# A helical minibinder against GrpE from Candidatus Andersenbacteria

A tryptophan, with its broad indole ring and a nitrogen able to donate a hydrogen bond, stood out in the binding site on this GrpE protein. It lay near one end of a largely helical surface, where nonpolar side chains were bordered by glutamates, a histidine and an arginine. The starting design was a 92-residue minibinder.

Target sequence: MIAASHIHGTVKAAEYLAGWQRAQAELENIRRRQATEQTAQRARLTQEVAEPLLEIADNFRAAVAHIPPDIVDNAWTEGVLHIARQVENALTALGVTVIEGQGGAFDPKLHEAVHQEPARGKPGVIIEVVQPGYRVGDRIIRPARVKVSA

Starting binder sequence: SSSALSSLASAFSSALSRKIRSARRRFRKNPKAARGFDRLLRLQRRAERRLRRGEAKRAFAALILMKIVMDAIQRVPEFADSYLEPVEAFLD

Predicted structure:
């Protein structure tokens, strides 16, 4: 009687423990999915803000490239260069990273080759970055446009 | 996601407006800076109108650029008008 009652209580306790463990596993799966979804949403929102900022960055990069040499030390030019730098810094603060290029290996997932030159050294090396690329984590906003060695 | 971006832009705009007014007070004796900050406040209101029309991406980018230009005006007040031109062009 006592031994049979004890065995029955042990079986009930084991059944409740197994049920609790299954519930805990399911809750952990739900939390994992929610965290993944929040990360993806944050990256999408970042890209939505970054896209028009890239337009601004490109416009300032073009303006900087055309500053006449005789005004390069001008106080106005100092302000323009500061603005251009801060636009790039805002992209970085959003978690946008520049796609690296010069001297590295060409990767068609990250780079777009706009010109090929005969190799003097190793082929498939980025010689020059014509236009920088940008990404947020694994999401490519735009590839870098590069000149590569053939 | 458009609603979330609009909420972030609105919060940023409110904080920016307070910073511009603070800068305007600090530079009240510099006419070019003071006029530059007054123009910047008008541009900030234009960005908010775009935000209310649902143009949250472009409005938020304009507000970020305005914060940067506000800092540039504080550094080199003499060229405030010139630094504001890209902001106006981006909002047009």
């Amino acid at each position: 009687m006592i031994a049979a009652s004890h065995i029955h209580g042990t079986v009930k306790a084991a059944e409740y423990l197994a049920g609790w463990q299954r519930a805990q596993a399911e809750l952990e799966n739900i939390r994992r999915r929610q965290a993944t979804e929040q990360t993806a949403q944050r990256a999408r929102l970042t890209q939505e803000v970054a896209e028009p900022l890239l337009e601004i960055a490109d416009n300032f990069r073009a303006a900087v490239a055309h500053i006449p040499p005789d005004i390069v030390d001008n106080a106005w030019t100092e302000g323009v260069l500061h603005i251009a730098r801060q636009v790039e810094n805002a992209l970085t603060a959003l978690g946008v990273t520049v796609i690296e290029g010069q001297g590295g290996a060409f990767d068609p997932k990250l780079h777009e080759a706009v010109h090929q030159e005969p190799a003097r050294g190793k082929p498939g090396v980025i010689i020059e970055v014509v236009q920088p690329g940008y990404r947020v984590g694994d999401r490519i906003i735009r590839p870098a446009r590069v000149k590569v060695s053939a | 996601s458009s609603s979330a971006l609009s909420s972030l832009a609105s919060a940023f705009s409110s904080a920016l407006s307070r910073k511009i007014r603070s800068a305007r007070r600090r530079f009240r004796k510099n006419p070019k800076a003071a006029r530059g900050f007054d123009r910047l406040l008008r541009l900030q209101r234009r960005a908010e109108r775009r935000l209310r029309r649902g143009e949250a991406k472009r409005a938020f980018a304009a507000l970020i650029l305005m914060k940067i230009v506000m800092d540039a005006i504080q550094r080199v007040p003499e060229f405030a008008d010139s630094y504001l031109e890209p902001v106006e062009a981006f909002l047009d």

All structures and binding outcomes described here came from computation, and none was measured in the laboratory.

In the starting model, the binder's helix 3 ran along the target from E48 and V49 to I83 and V87, while helix 4 and the loop before it gathered around the tryptophan, W76. Helix 1 reached the target's L45 and E48. Each candidate made one replacement in the template, meaning the best design up to that point, and was compared with it.

## Helix 3 opposite the target's V49 and P52

The first candidate carried F60Y, in the binder's helix 3, and was superior to the starting design by the score. The phenylalanine had rested against the target's V49. Tyrosine kept that contact and also reached T46. Its hydroxyl lengthens the ring and makes the tip more polar, which may have suited a spot beside a threonine, although no new hydrogen bond appeared. This candidate became the template.

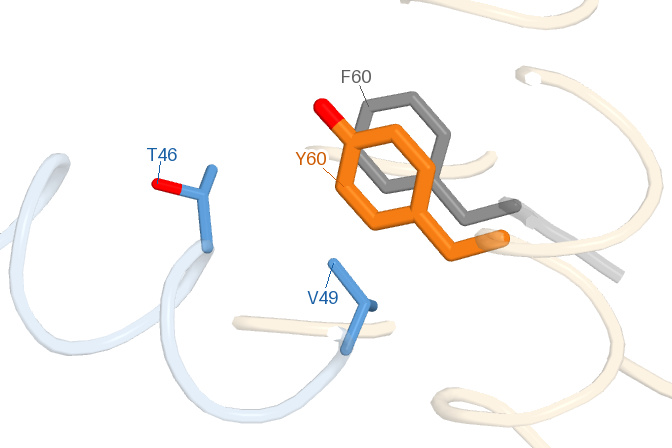
The binder's F60Y replacement beside target T46 and V49, with the old side chain in gray, the new one in orange and the target's residues in blue. Here and below, any dashes link polar atoms that lie close in one sampled model; only those that persist from model to model count as bonds in the text.

With K57G, about one helical turn earlier, predicted binding improved. The lysine had leaned on the target's E48, whereas glycine only grazed E48, V49 and P52. Elsewhere, the binder's A4 and L5 lost their contacts with L45, and its Y83 lost a hydrogen bond to the backbone of the target's A75. These losses did not explain the gain, and glycine usually destabilizes a helix. Possibly removing a long side chain let the two proteins settle together differently. G57 joined Y60 in the template.

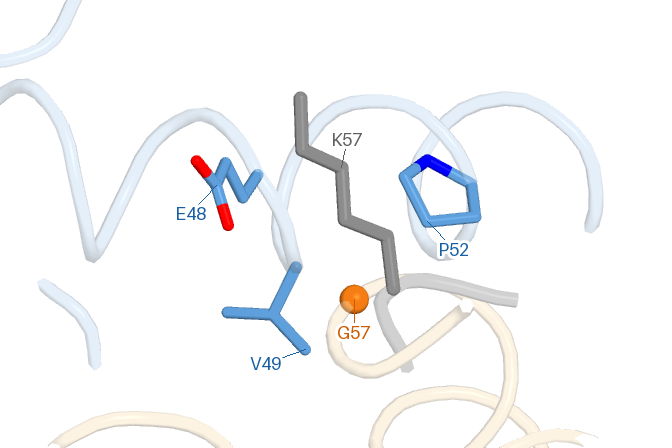
K57G in the binder, shown with target E48, V49 and P52.

Reverting position 60 with Y60F left predicted binding essentially unchanged. In this background, both rings met only the target's V49, so the hydroxyl seemed to matter little once G57 was present. A hydrogen bond from the binder's R75 to the target's H82, at the far end of the interface, also disappeared without evident cost. The template kept its tyrosine.

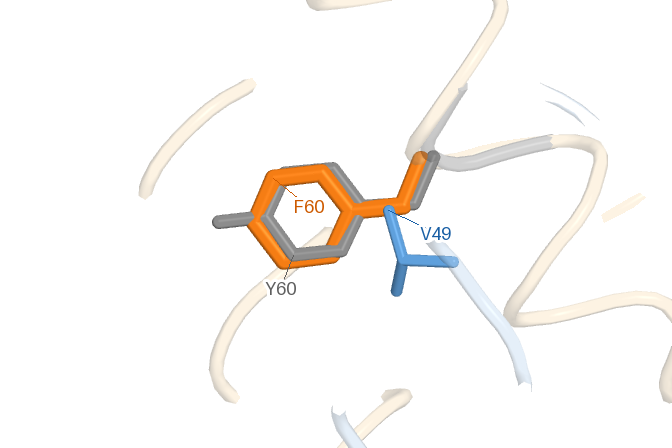
Y60F in the binder, next to target V49.

The R58M candidate was inferior by the score. The binder's arginine had done two jobs, laying its aliphatic stem against the target's P52 and forming a salt bridge with E55. Methionine preserved the proline contact but had no charge to offer the glutamate, and the distant R75 hydrogen bond to H82 was absent too. Losing a positive charge beside an acidic part of the target was a plausible cause, and R58 stayed.

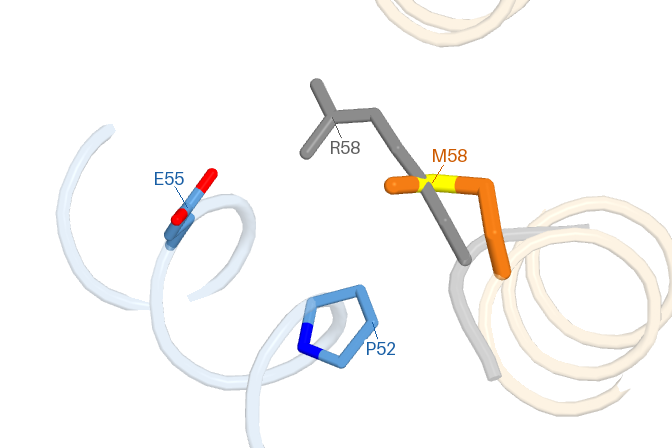
R58M in the binder, with target P52 and E55.

## Helix 4 beside the target's I56

F90H, near the binder's C terminus, made no appreciable difference to predicted binding. Phenylalanine had spread across the target's P52, E55 and I56, while the smaller, more polar histidine met only I56. A flat ring against that isoleucine was apparently sufficient, but it brought no advantage and was not adopted.

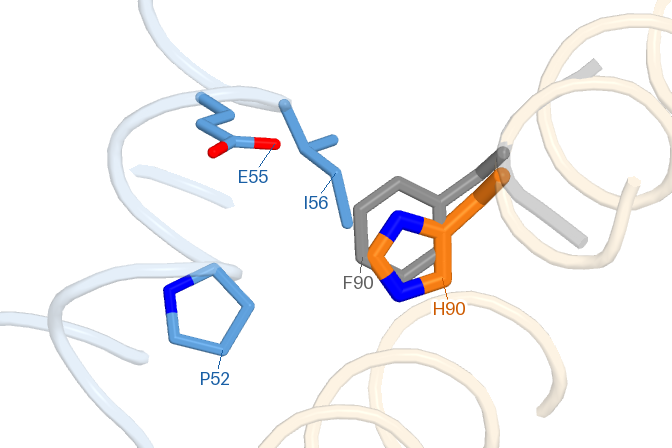
F90H in the binder, facing target P52, E55 and I56.

At the same position, F90M reduced predicted binding. Methionine retained the target's P52 and I56 but not E55, and the hydrogen bond between the binder's R75 and H82 was again missing. Since histidine had been tolerated with less contact, coverage alone could not account for this. The comparison suggested that a rigid aromatic ring served here better than a flexible chain, however hydrophobic. The template retained F90.

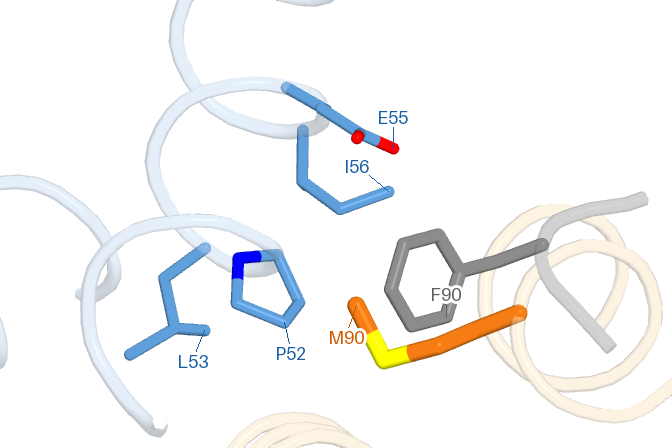
F90M in the binder, among target P52, L53, E55 and I56.

## Helices 1 and 3 around the target's L45 to L53

Y60P produced a candidate that was far inferior by the score. Where the binder's tyrosine had covered the target's V49, proline scarcely reached it, and the R75 hydrogen bond to H82 was lost as well. Proline also lacks the amide hydrogen needed for regular helical bonding, so it may have strained helix 3 besides removing the ring. Either effect would fit the acceptance of both phenylalanine and tyrosine here. Y60 remained.

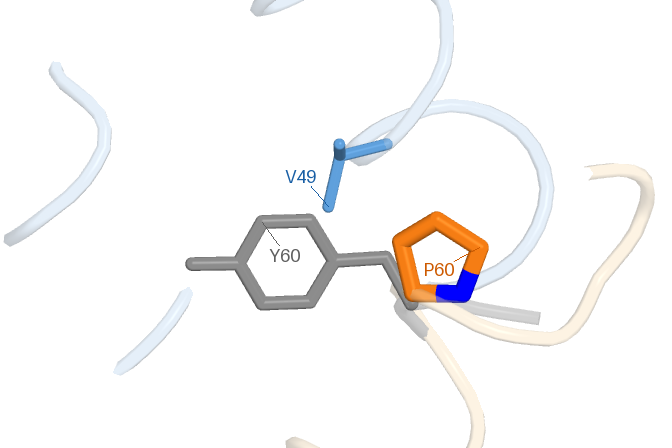
Y60P in the binder, opposite target V49.

Predicted binding fell sharply with L5Q, in the binder's helix 1. In the template, the leucine lay against the target's E48. Glutamine instead contacted L45 and made a hydrogen bond to its backbone, so a new polar interaction accompanied a much poorer outcome. The contacts gave no clear reason. An amide is costly to strip of water, and leucine may have better suited the partly sheltered space between helix 1 and the target. The replacement was discarded.

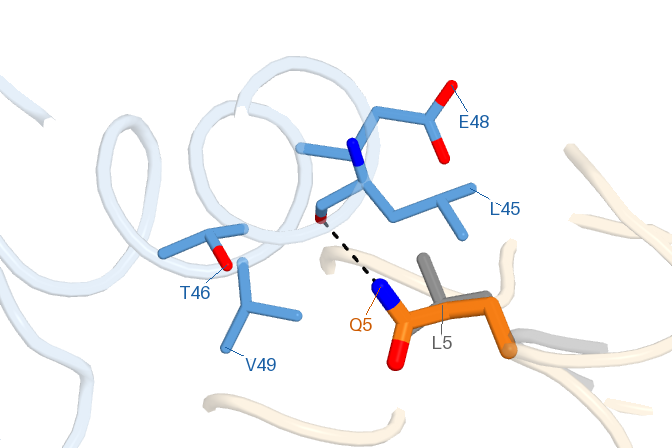
L5Q in the binder, with target L45, T46, E48 and V49.

For S2A, closer to the N terminus, the score was about level with the template's. The binder's serine had only brushed the target's L45 and E48, and alanine made no consistent contact, as might be expected at the fringe of an interface. The R75 hydrogen bond to H82 vanished here too. Having dropped out in both neutral and poorer candidates, it looked like a marginal interaction that explained little. Serine was kept.

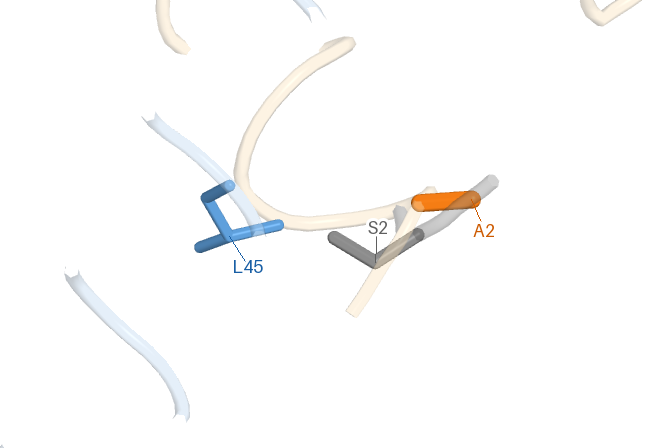
S2A in the binder, near target L45.

I64Y, in the middle of the binder's helix 3, greatly reduced predicted binding. Isoleucine had sat against the target's L53, a close pairing of aliphatic side chains. Tyrosine gave up L53 and met A90 instead. The likely reading was that a long ring with a polar tip could not occupy the isoleucine's space and turned elsewhere, leaving the leucine less well covered. I64 stayed in the template.

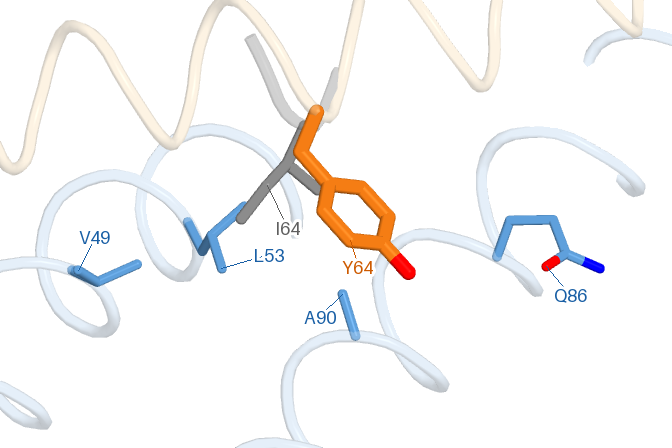
I64Y in the binder, surrounded by target V49, L53, Q86 and A90.

## The surface from the target's W76 to I83

The candidate with Y83L, in the binder's helix 4, was also far inferior by the score. The tyrosine had lain against the target's W76, G79 and I83 and formed a hydrogen bond to the W76 backbone. Leucine lost the tryptophan entirely and only skimmed G79 and I83. A glycine leaves a shallow opening on a helix, which probably let the flat ring approach the backbone closely. This replacement removed ring and hydroxyl together, so their contributions could not be separated. Y83 was retained.

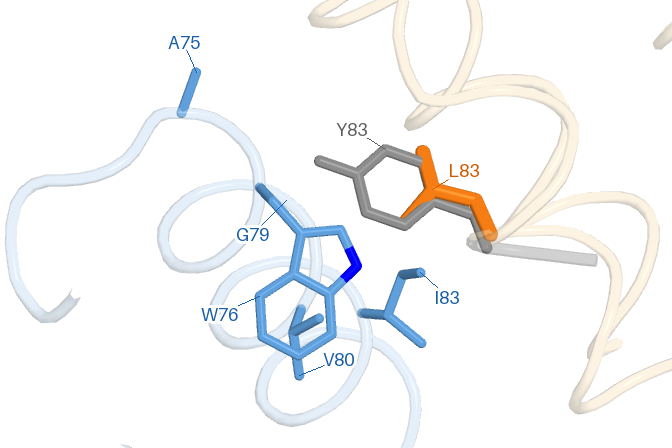
Y83L in the binder, with target A75, W76, G79, V80 and I83.

A72L left predicted binding much as it was. The binder's alanine, late in helix 3, had touched the target's I83, and leucine extended that contact to G79. There seemed to be room for the larger side chain, but the added nonpolar contact earned nothing, perhaps because the binder's Y83 already covered both residues. The template kept alanine.

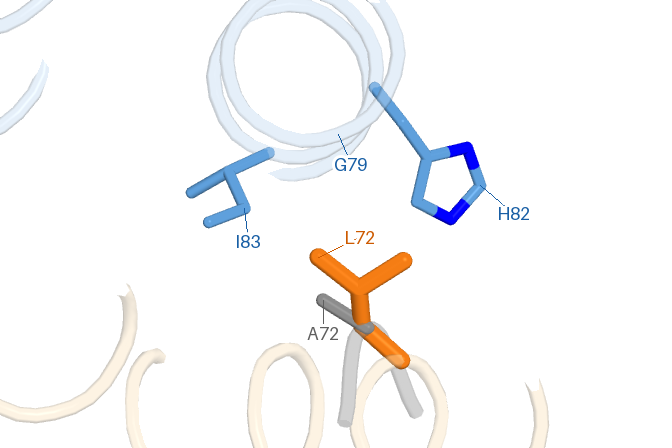
A72L in the binder, beside target G79, H82 and I83.

## Helix 3 along the target's E55, I56 and F60

Predicted binding was improved by L65F. The binder's leucine had contacted the target's I56, and phenylalanine held on to it while also reaching the target's F60. The larger ring presumably filled a hydrophobic space that leucine had only partly occupied, with an aromatic partner at its far side. The R75 hydrogen bond to H82 was lost once more, without preventing the gain. F65 was carried into the new template.

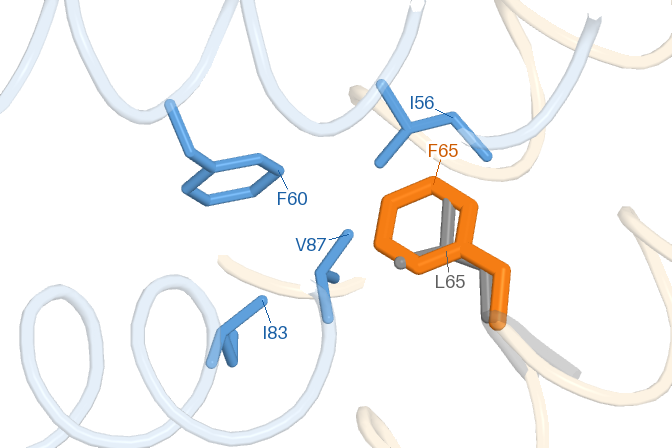
L65F in the binder, with target I56, F60, I83 and V87.

Trimming that side chain with F65A gave a candidate inferior to the new template by the score. Alanine still touched the target's I56 but no longer reached F60, and other contacts shifted. The binder's S82 and Y83 gained contacts with W76 and V80, respectively, and the backbone of its P86 formed a hydrogen bond with N59. Meanwhile, the binder's R75 lost its salt bridge to E78 and its contact with H82, and V76 came away from A75. The binder may have shifted to accommodate the vacated space. Both replacements at position 65 pointed to the value of a large nonpolar side chain, and F65 stayed.

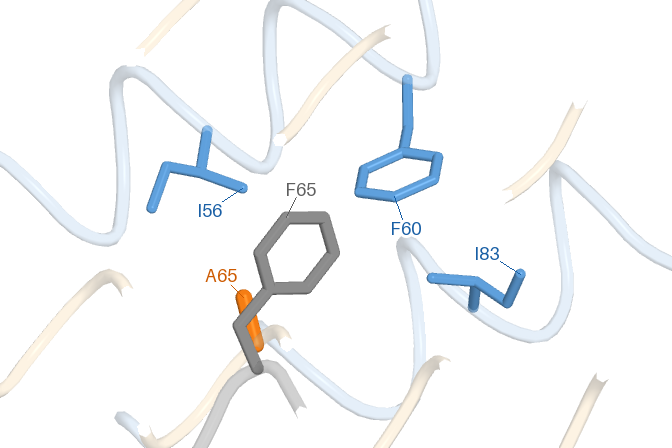
F65A in the binder, facing target I56, F60 and I83.

R58K had no clear effect on predicted binding. Unlike the binder's arginine, lysine made no salt bridge with the target's E55 and came only lightly into contact with E48 and P52. The binder's F90 also lost touch with E55. The salt bridge itself therefore seemed dispensable in this template. Set beside the earlier methionine result, this suggested that a positive charge near the glutamates mattered more than one exact pairing, though the two replacements were made in different templates. Arginine was retained.

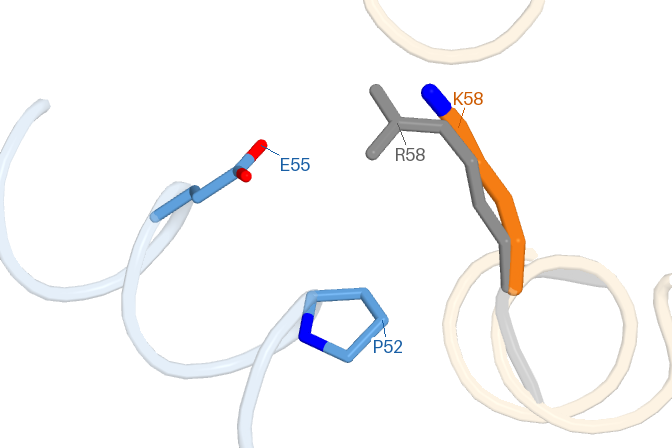
R58K in the binder, near target P52 and E55.

## The whole interface

The best design overall was the L65F candidate, which combined F60Y, K57G and L65F. It was far superior to the starting design by the score, and its interface was predicted with confidence.

Final binder sequence: SSSALSSLASAFSSALSRKIRSARRRFRKNPKAARGFDRLLRLQRRAERRLRRGEAGRAYAALIFMKIVMDAIQRVPEFADSYLEPVEAFLD

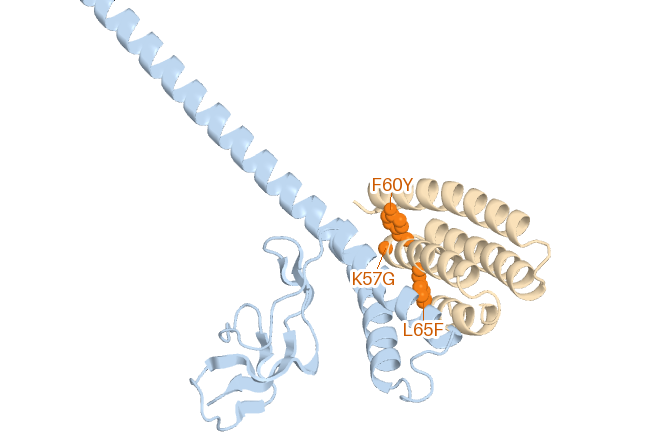
The final complex, with the target in pale blue, the binder in pale orange and the side chains that differ from the start as orange spheres.

The predictions favored a binder that covered the target's nonpolar stripe with side chains of the appropriate shape. On helix 3, that meant an aromatic ring at position 60 over V49, isoleucine at 64 against L53, and phenylalanine at 65 spanning I56 and the target's F60. On helix 4, they favored tyrosine at 83 against W76, G79 and I83, and a ring at 90 beside I56. Leucine at 5, glycine at 57 and a positive charge at 58 were also preferred, for less certain reasons, while positions 2 and 72 tolerated the changes tried. The binder's A61, I68, R75, V76, F79, S82 and P86 completed the modelled interface but were never varied.

The choices to avoid, according to the predictions, were above all proline at 60, tyrosine at 64, leucine at 83 and glutamine at 5. Methionine at 58 or 90 and alanine at 65 carried smaller penalties. An extra contact or hydrogen bond was no guarantee of better predicted binding, especially when it came at the expense of a well-seated hydrophobic side chain.